Designing a minibinder against LytR

The target was the sensory transduction protein LytR, or possibly one domain of it. Residue names below belong to the binder unless assigned to the target. All structures and binding effects here come from computation, with nothing measured.

Target sequence: MIKVGIIDDEILARKVLEDYCSKIDNFELVVSTGNPLEFINFIQQNDLNLIFLDIEMPELNGMEILRSMIKPPKVILTTAYSEYALESYNYGVVDYLLKPIKIERFLKAINKVSASKIIQPKKNSGSEELQIKHDGMPVNISFESILYIQSFGNYLKIFTDSRMYLISETLINITTLLSENFQRTHKSYITNLDRVTKATKTHVLIENNKVPVSAMYKVIVFEKLEGLAKI

Starting binder, 83 residues: MRRSELGVSLEALREEAEEHGLSPEDVFRMYSDEGRYYAENSDNPEIRELARRRLRRLRRVGEQLSPPTRRSFEANVREILEQ

Folding the sequences together gives this model.
Amino acid sequence: MIKVGIIDDEILARKVLEDYCSKIDNFELVVSTGNPLEFINFIQQNDLNLIFLDIEMPELNGMEILRSMIKPPKVILTTAYSEYALESYNYGVVDYLLKPIKIERFLKAINKVSASKIIQPKKNSGSEELQIKHDGMPVNISFESILYIQSFGNYLKIFTDSRMYLISETLINITTLLSENFQRTHKSYITNLDRVTKATKTHVLIENNKVPVSAMYKVIVFEKLEGLAKI
Amino acid sequence: MRRSELGVSLEALREEAEEHGLSPEDVFRMYSDEGRYYAENSDNPEIRELARRRLRRLRRVGEQLSPPTRRSFEANVREILEQ
């Protein structure tokens, strides 16, 4: 688990980051505050691994306090002002995020933070479900509900009927936990062939989502789709 | 803290502008652009509503800013704030 803190005095900014963090399976949000004194007191009494720090906070000695710690957390700066890009380099932060913070940019920044933390879900011995850990809780996801899985850096995006789960895992490892109807279709994708509605030479369609099929996987994908009477 | 008070204080907006060598209208547009982005693009209804609340507060503050800034703001947010 990566213990995460958010410090930003603007409610919208804090809630956006809270929402994004809630999508990351190995993140534990332990503090989210707009109060600099509350934050300083928290970091002096508690361990943090990662901080999203608004550079505009009125009591700006936070970087000095962080640098003085024996085991400082990793820092991602947030700012509305692009001129702070040079200061992010000077402070040795992992990354900086320019507001408004887009989910794709957030994911790229946290990819720089996370060493590969392999989540070891229980092996499925013929069950109809994938077991993962999300927000510190075990979650069972029925194979039937999974549309496709996409790699992004050290993380996997698992797209289901109801939501997307982001977990720290590799395509190779998760393949061993999935049923035989899941097929790698691309270097970055695993597809639930039971959910395919249409196929072309270069992609499959799952509901309204195009999932690519690269040349390396084309033959096996189309053979399996033919066996499932999808083509 | 100061940004959480933006909707009640043109003074806070001016103070932030001075700190960054910007006009109050520049800072207003930055907050407006951010609010619009989340109101239009977030998949979370709670975030969209928070963004709309920011835009409503900015509308009140914008009444005290230059007419071109106020007009541009209204053109950009009218549909969003009609819910």
């Amino acid at each position: 688990m990566i213990k995460v803190g958010i410090i930003d005095d603007e409610i919208l900014a804090r809630k956006v980051l809270e929402d994004y963090c809630s999508k990351i399976d190995n993140f534990e949000l332990v503090v989210s505050t707009g109060n600099p004194l509350e934050f300083i007191n928290f970091i002096q009494q508690n361990d943090l691994n990662l901080i999203f720090l608004d550079i505009e906070m009125p009591e700006l000695n936070g970087m000095e306090i962080l640098r003085s710690m024996i085991k400082p957390p990793k820092v991602i700066l947030t700012t509305a002002y692009s001129e702070y890009a040079l200061e992010s380099y000077n402070y040795g932060v992992v990354d900086y995020l320019l507001k408004p913070i887009k989910i794709e940019r957030f994911l790229k920044a946290i990819n720089k933070v996370s060493a590969s933390k392999i989540i070891q879900p229980k092996k499925n011995s013929g069950s109809e479900e994938l077991q993962i850990k999300h927000d510190g809780m075990p979650v069972n996801i029925s194979f039937e509900s999974i549309l496709y899985i996409q790699s992004f850096g050290n993380y996997l995006k698992i797209f289901t009927d109801s939501r997307m789960y982001l977990i720290s895992e590799t395509l190779i490892n998760i393949t061993t936990l999935l049923s035989e109807n899941f097929q790698r279709t691309h270097k970055s994708y695993i597809t639930n062939l039971d959910r395919v509605t249409k196929a072309t030479k270069t992609h499959v369609l799952i509901e309204n989502n195009k999932v690519p099929v690269s040349a390396m996987y084309k033959v096996i994908v189309f053979e399996k789709l033919e066996g499932l009477a999808k083509i | 803290m100061r940004r959480s008070e933006l909707g009640v204080s043109l003074e806070a907006l001016r103070e932030e502008a001075e700190e960054h060598g910007l006009s109050p209208e520049d800072v207003f547009r930055m907050y407006s652009d951010e609010g619009r982005y989340y109101a239009e693009n977030s998949d979370n209804p709670e975030i969209r509503e928070l963004a709309r609340r920011r835009l409503r507060r900015l509308r009140r503050v914008g009444e005290q800013l230059s007419p071109p800034t106020r007009r541009s703001f209204e053109a950009n947010v009218r549909e969003i704030l009609e819910q």

The target's site combined a helix bearing L12, K15, V16, D19 and K23 with several loops. These supplied acids (D9, E10, E56), aromatic rings (Y81, Y84) and the stretch from K99 to K102. Each candidate was compared with the current lead, initially the starting design.

The first candidate, Y37W/N44K, was a far poorer predicted binder. Tryptophan still lay against the target's P100 and K102, as tyrosine had, while at position 44 a hydrogen bond to the target's D19 became a salt bridge. These contacts did not explain the decline, and either replacement could have caused it.

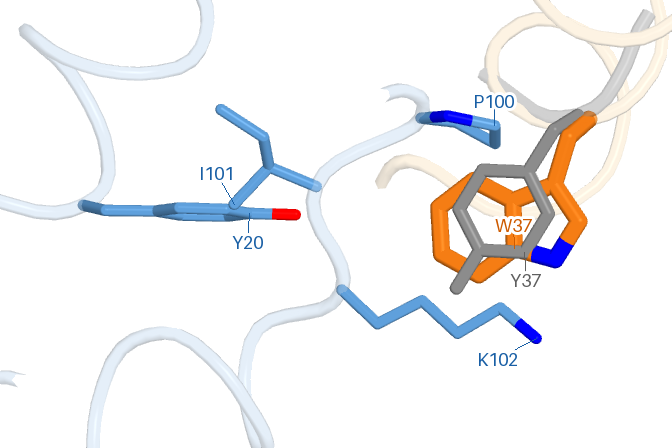
Y37W near the target's P100, I101 and K102, with the old side chain gray, the new one orange and target residues blue. Only one of the repeated predictions is pictured each time, with dashes for its possible hydrogen bonds; the text counts only contacts that most of the models share.

E19R/M30S was predicted to be helpful and became the current lead. E19 had sat near the target's E56, acid beside acid, whereas arginine only grazed it. Serine in helix 2 gave up most of methionine's packing against the target's A80 and Y81. Relief of charge repulsion plausibly outweighed that loss, although the replacements were never separated.

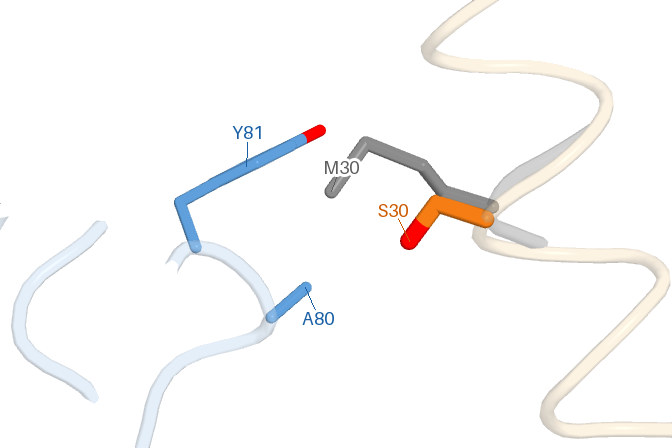
M30S beside the target's A80 and Y81.

R3S/Y37D was predicted to be very harmful. In the N-terminal loop, a backbone hydrogen bond from R3 to the target's D9 disappeared. At position 37 in helix 2, aspartate kept contact with the target's P100 and traded packing on K102 for a salt bridge. An exposed charge pair may have been a poor substitute for a broad ring.

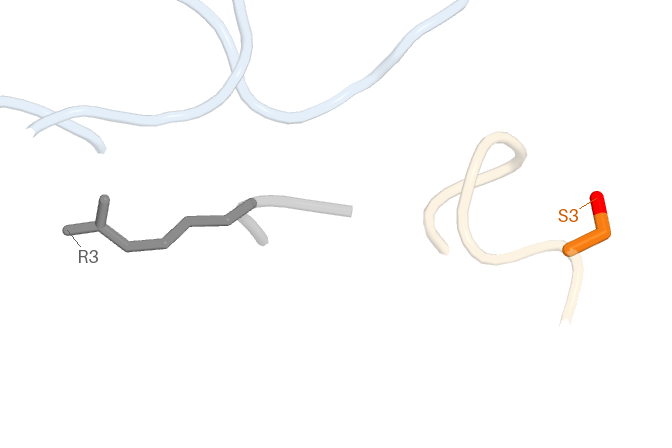
R3S, with the old binder laid onto the new pose and no target residue near enough to draw.

With R3I/R54K, the predicted effect was harmless, and the lead stayed. The bond to the target's D9 was lost again, suggesting that it mattered little and that Y37D was the likelier source of the previous decline. In helix 3, lysine preserved R54's salt bridge to the target's E10 but not its packing on L12.

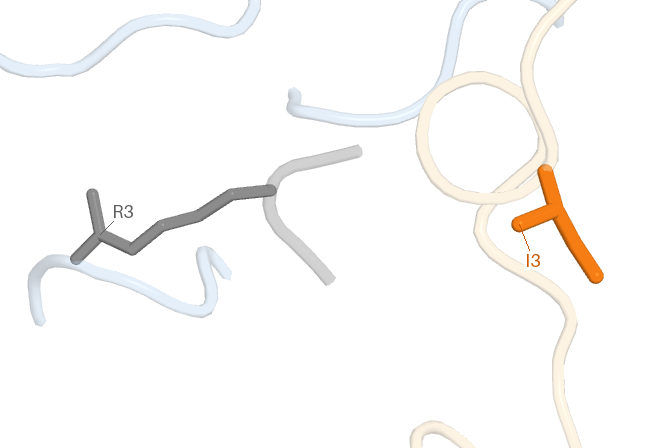
R3I, with the old binder superposed on the new pose and no target residue within drawing range.

R2I/Y37N gave a poorer predicted binder. Isoleucine could not maintain the salt bridge between R2 and the target's E56, and the small asparagine touched the target's P100 but no longer K102. Either loss could have contributed.

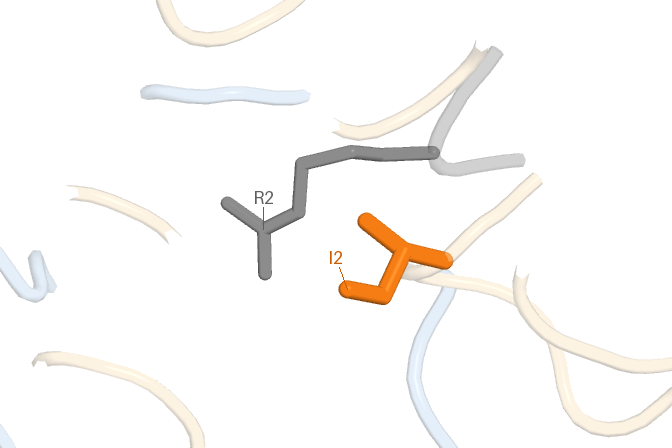
R2I, with the old binder overlaid on the new pose and no target residue close enough to show.

R3Q/A51S was predicted to be harmless, leaving the lead in place. Position 3 once more let go of the target's D9. A51 in helix 3 had rested on the target's L12, which the more polar serine only brushed, so that small hydrophobic contact appeared to have some latitude.

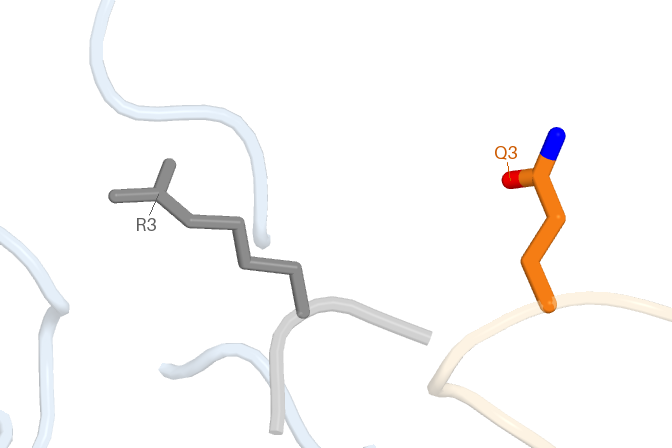
R3Q, with the old binder placed on the new pose and no target residue drawn.

The next candidate, L50I/R54S, was about as good a predicted binder as the lead and was not kept. Serine lost the salt bridge to the target's E10 and most of the contact with L12. Isoleucine, a helical turn away, kept leucine's contact with the target's K15 and also reached L12, while the binder's Y31 settled against the target's E10. These new contacts may have compensated.

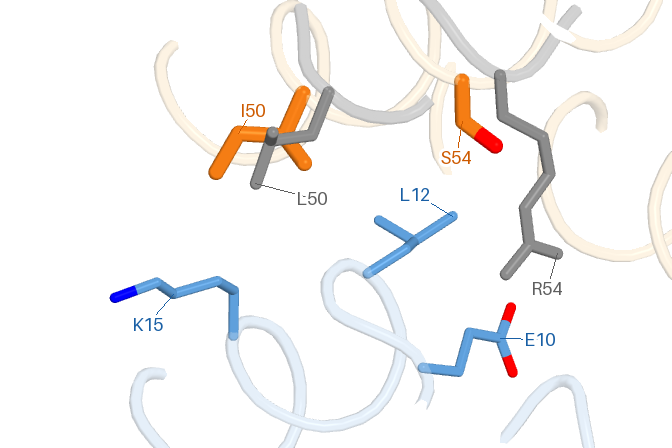
L50I and R54S with the target's E10, L12 and K15.

Y31L/Y37Q was predicted to be severely harmful. No reliable bound arrangement emerged, so the new contacts could not be read. In the lead, Y31 had no steady partner, whereas Y37 covered the target's P100 and K102. That pointed toward position 37, though an effect of Y31L on the binder's fold remained possible.

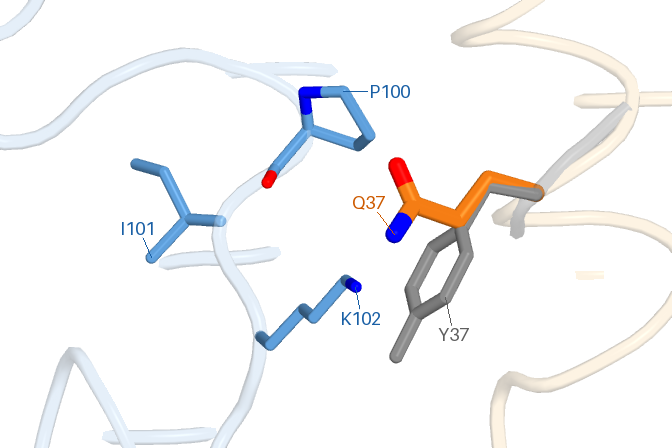
Y37Q, laid onto the earlier design's pose, near the target's P100, I101 and K102.

Y38F/E46W also produced a much poorer predicted binder, again with an uncertain placement. Y38 in helix 2 had nestled against the target's L12, V16 and P100 and hydrogen bonded to the backbone of I101. Phenylalanine lacks the hydroxyl, and leaving a buried backbone group unpaired can be costly. However, E46 in helix 3 had only skimmed the target's K15, and a bulky tryptophan there could also have interfered.

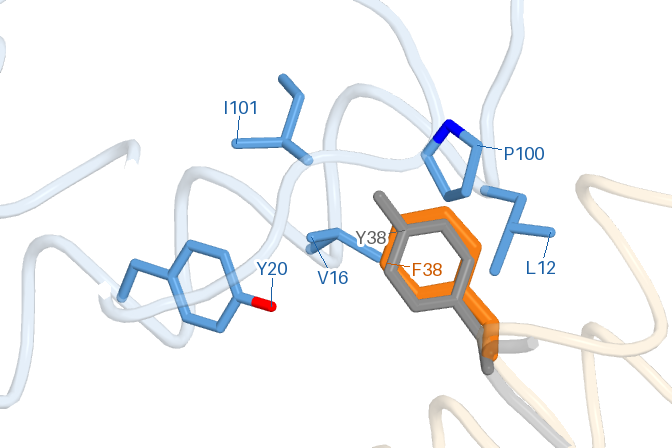
Y38F, laid onto the earlier design's pose, among the target's L12, V16, Y20, P100 and I101.

Y31K/P67E was a better predicted binder and became the current lead, adding to E19R/M30S. Where tyrosine had made no lasting contact, lysine formed a salt bridge with the target's E10. The binder's E34 and now also E16 lay near that acid, so a positive charge seemed well placed. Position 67 in helix 4 made no steady target contact before or after, but removing a proline might have steadied the helix, so the credit could not be divided.

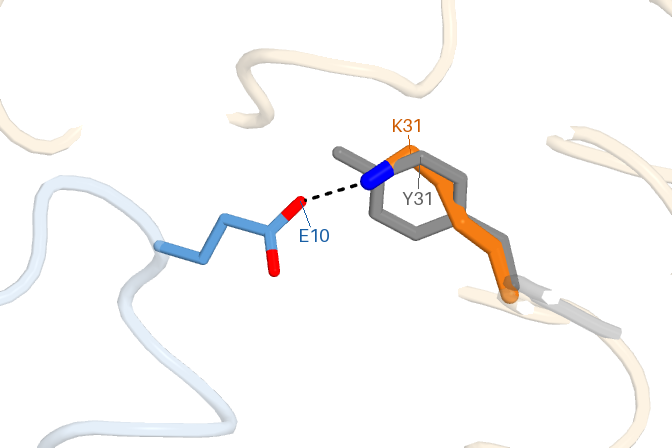
Y31K beside the target's E10.

For H20P/E34Q, the prediction was a harmless change, and it was not adopted. H20 in helix 1 had hydrogen bonded to the target's E56 and Y84 and packed against both, as well as Y81. Proline kept only the packing on Y84. R19 lost the salt bridge it had by then formed with the target's E56, but reached the target's Y84 and I55 backbone, and V27 met the target's Y81. Glutamine at position 34 stayed on the target's K99 and P100 while removing a like charge near E10. Gains and losses may have cancelled.

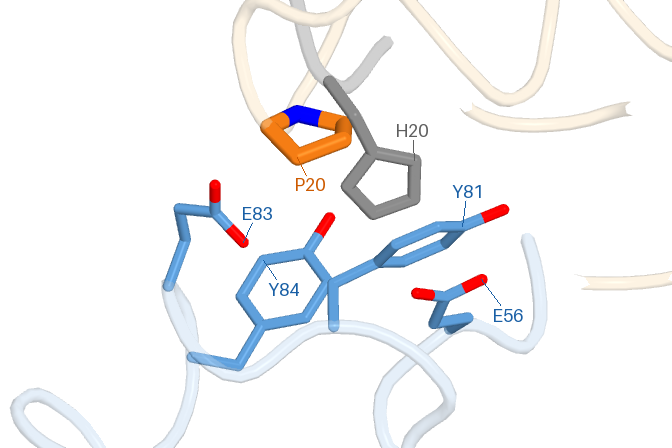
H20P with the target's E56, Y81, E83 and Y84.

E34T/Y37R was predicted to be harmful. Both positions kept contact with the target's P100, but threonine lost the target's K99 and arginine lost K102, whose positive charge it shared. Removing the acid near the target's E10, and new packing of L50 on the target's I11 and L12, apparently did not make up the difference.

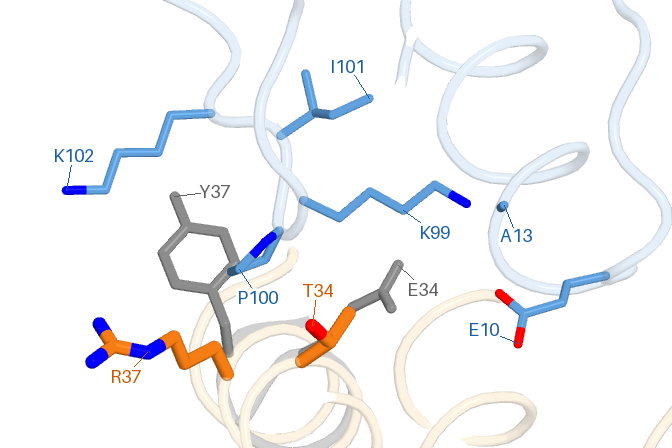
E34T and Y37R near the target's E10, K99, P100 and K102.

E34Q/R54H left predicted binding about level, and the lead stood. Glutamine again preserved glutamate's packing on the target's K99 and P100. Histidine stayed against the target's L12, now joined by L50, but dropped the salt bridge to E10. With K31 available to pair with that acid, a second bridge was perhaps unnecessary.

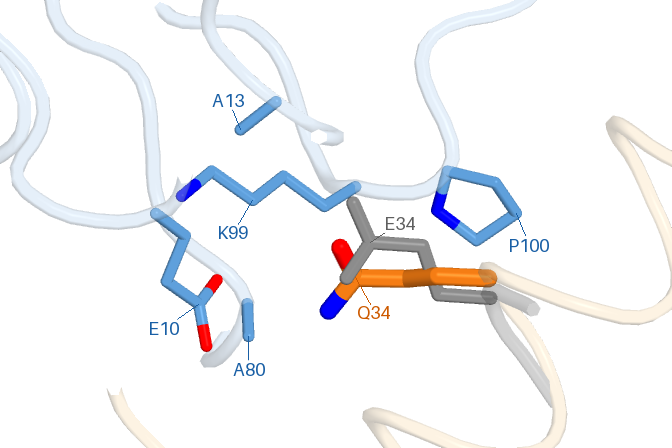
E34Q near the target's E10, K99 and P100.

L6G/D33R was predicted to be harmless and was not carried forward. Loop position 6 had no stable target contact with either side chain. Arginine in helix 2 made a glancing contact with the target's P100 where aspartate had made none, probably too little to matter.

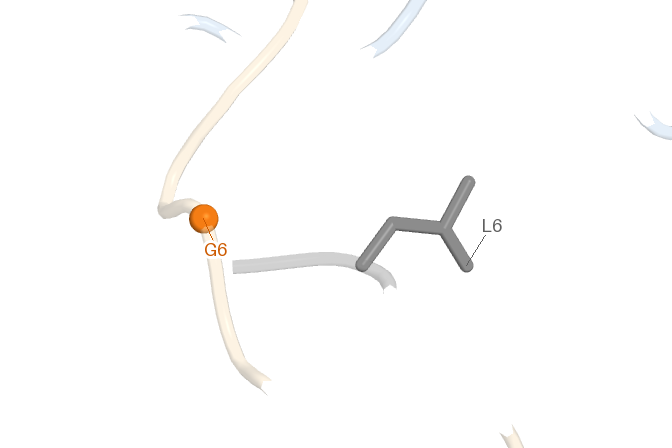
L6G, with the old binder laid onto the new pose and no target residue near enough to appear.

E15A/R54H, too, was a predicted binder on a par with the lead, which was retained. Position 15 in helix 1 held no target contact before or after. Histidine again gave up the bridge to the target's E10 while sharing L12 with L50, supporting the view that this bridge was dispensable.

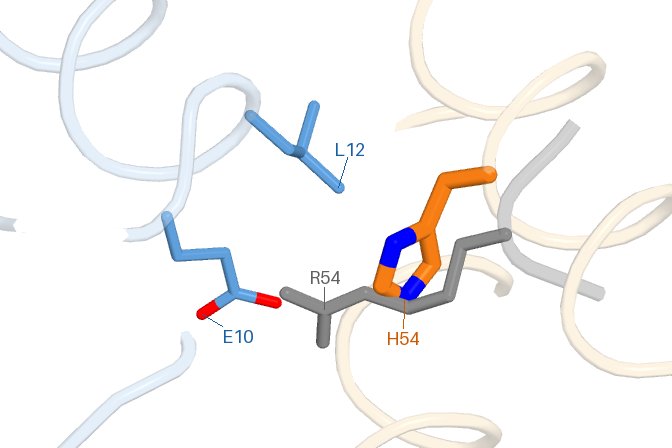
R54H beside the target's E10 and L12.

The best design overall carried E19R/M30S/Y31K/P67E. It was a better predicted binder than the start, with a confidently modelled interface.

Final sequence: MRRSELGVSLEALREEAERHGLSPEDVFRSKSDEGRYYAENSDNPEIRELARRRLRRLRRVGEQLSEPTRRSFEANVREILEQ

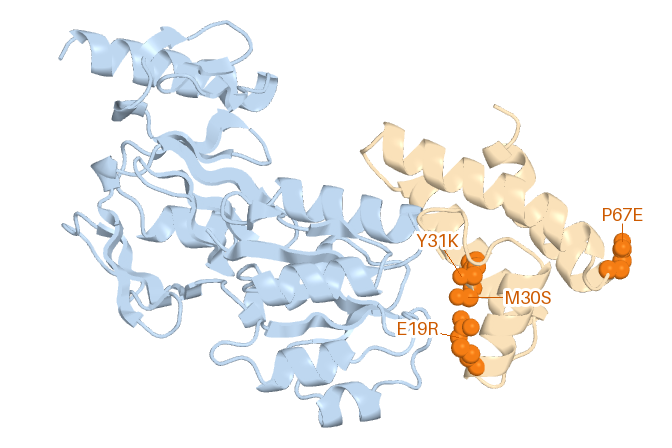
The final complex, with the target pale blue, the binder pale orange and side chains differing from the start as orange spheres.

The predictions favored two tyrosines at the heart of the interface: Y37 across the target's P100 and K102, and Y38 against L12, V16 and P100, bonded to the I101 backbone. Every candidate that replaced either fared worse, even with another aromatic residue, although each also carried a second replacement. They also favored positive side chains at positions 19 and 31, facing the target's E56 and E10, and at position 34 a glutamate or glutamine long enough to span the target's K99 and P100.

Around this core, the final model placed E16, H20 and L22 on the target's Y81, hydrophobic I47, L50 and A51 along the target's helix, and N44 and D43 opposite the target's D19 and K23. Several of these were never varied, while positions 3, 20, 50, 51 and 54 tolerated the changes tried. The predictions argued against an acid at position 19 and against giving up either central tyrosine, even in exchange for a new salt bridge.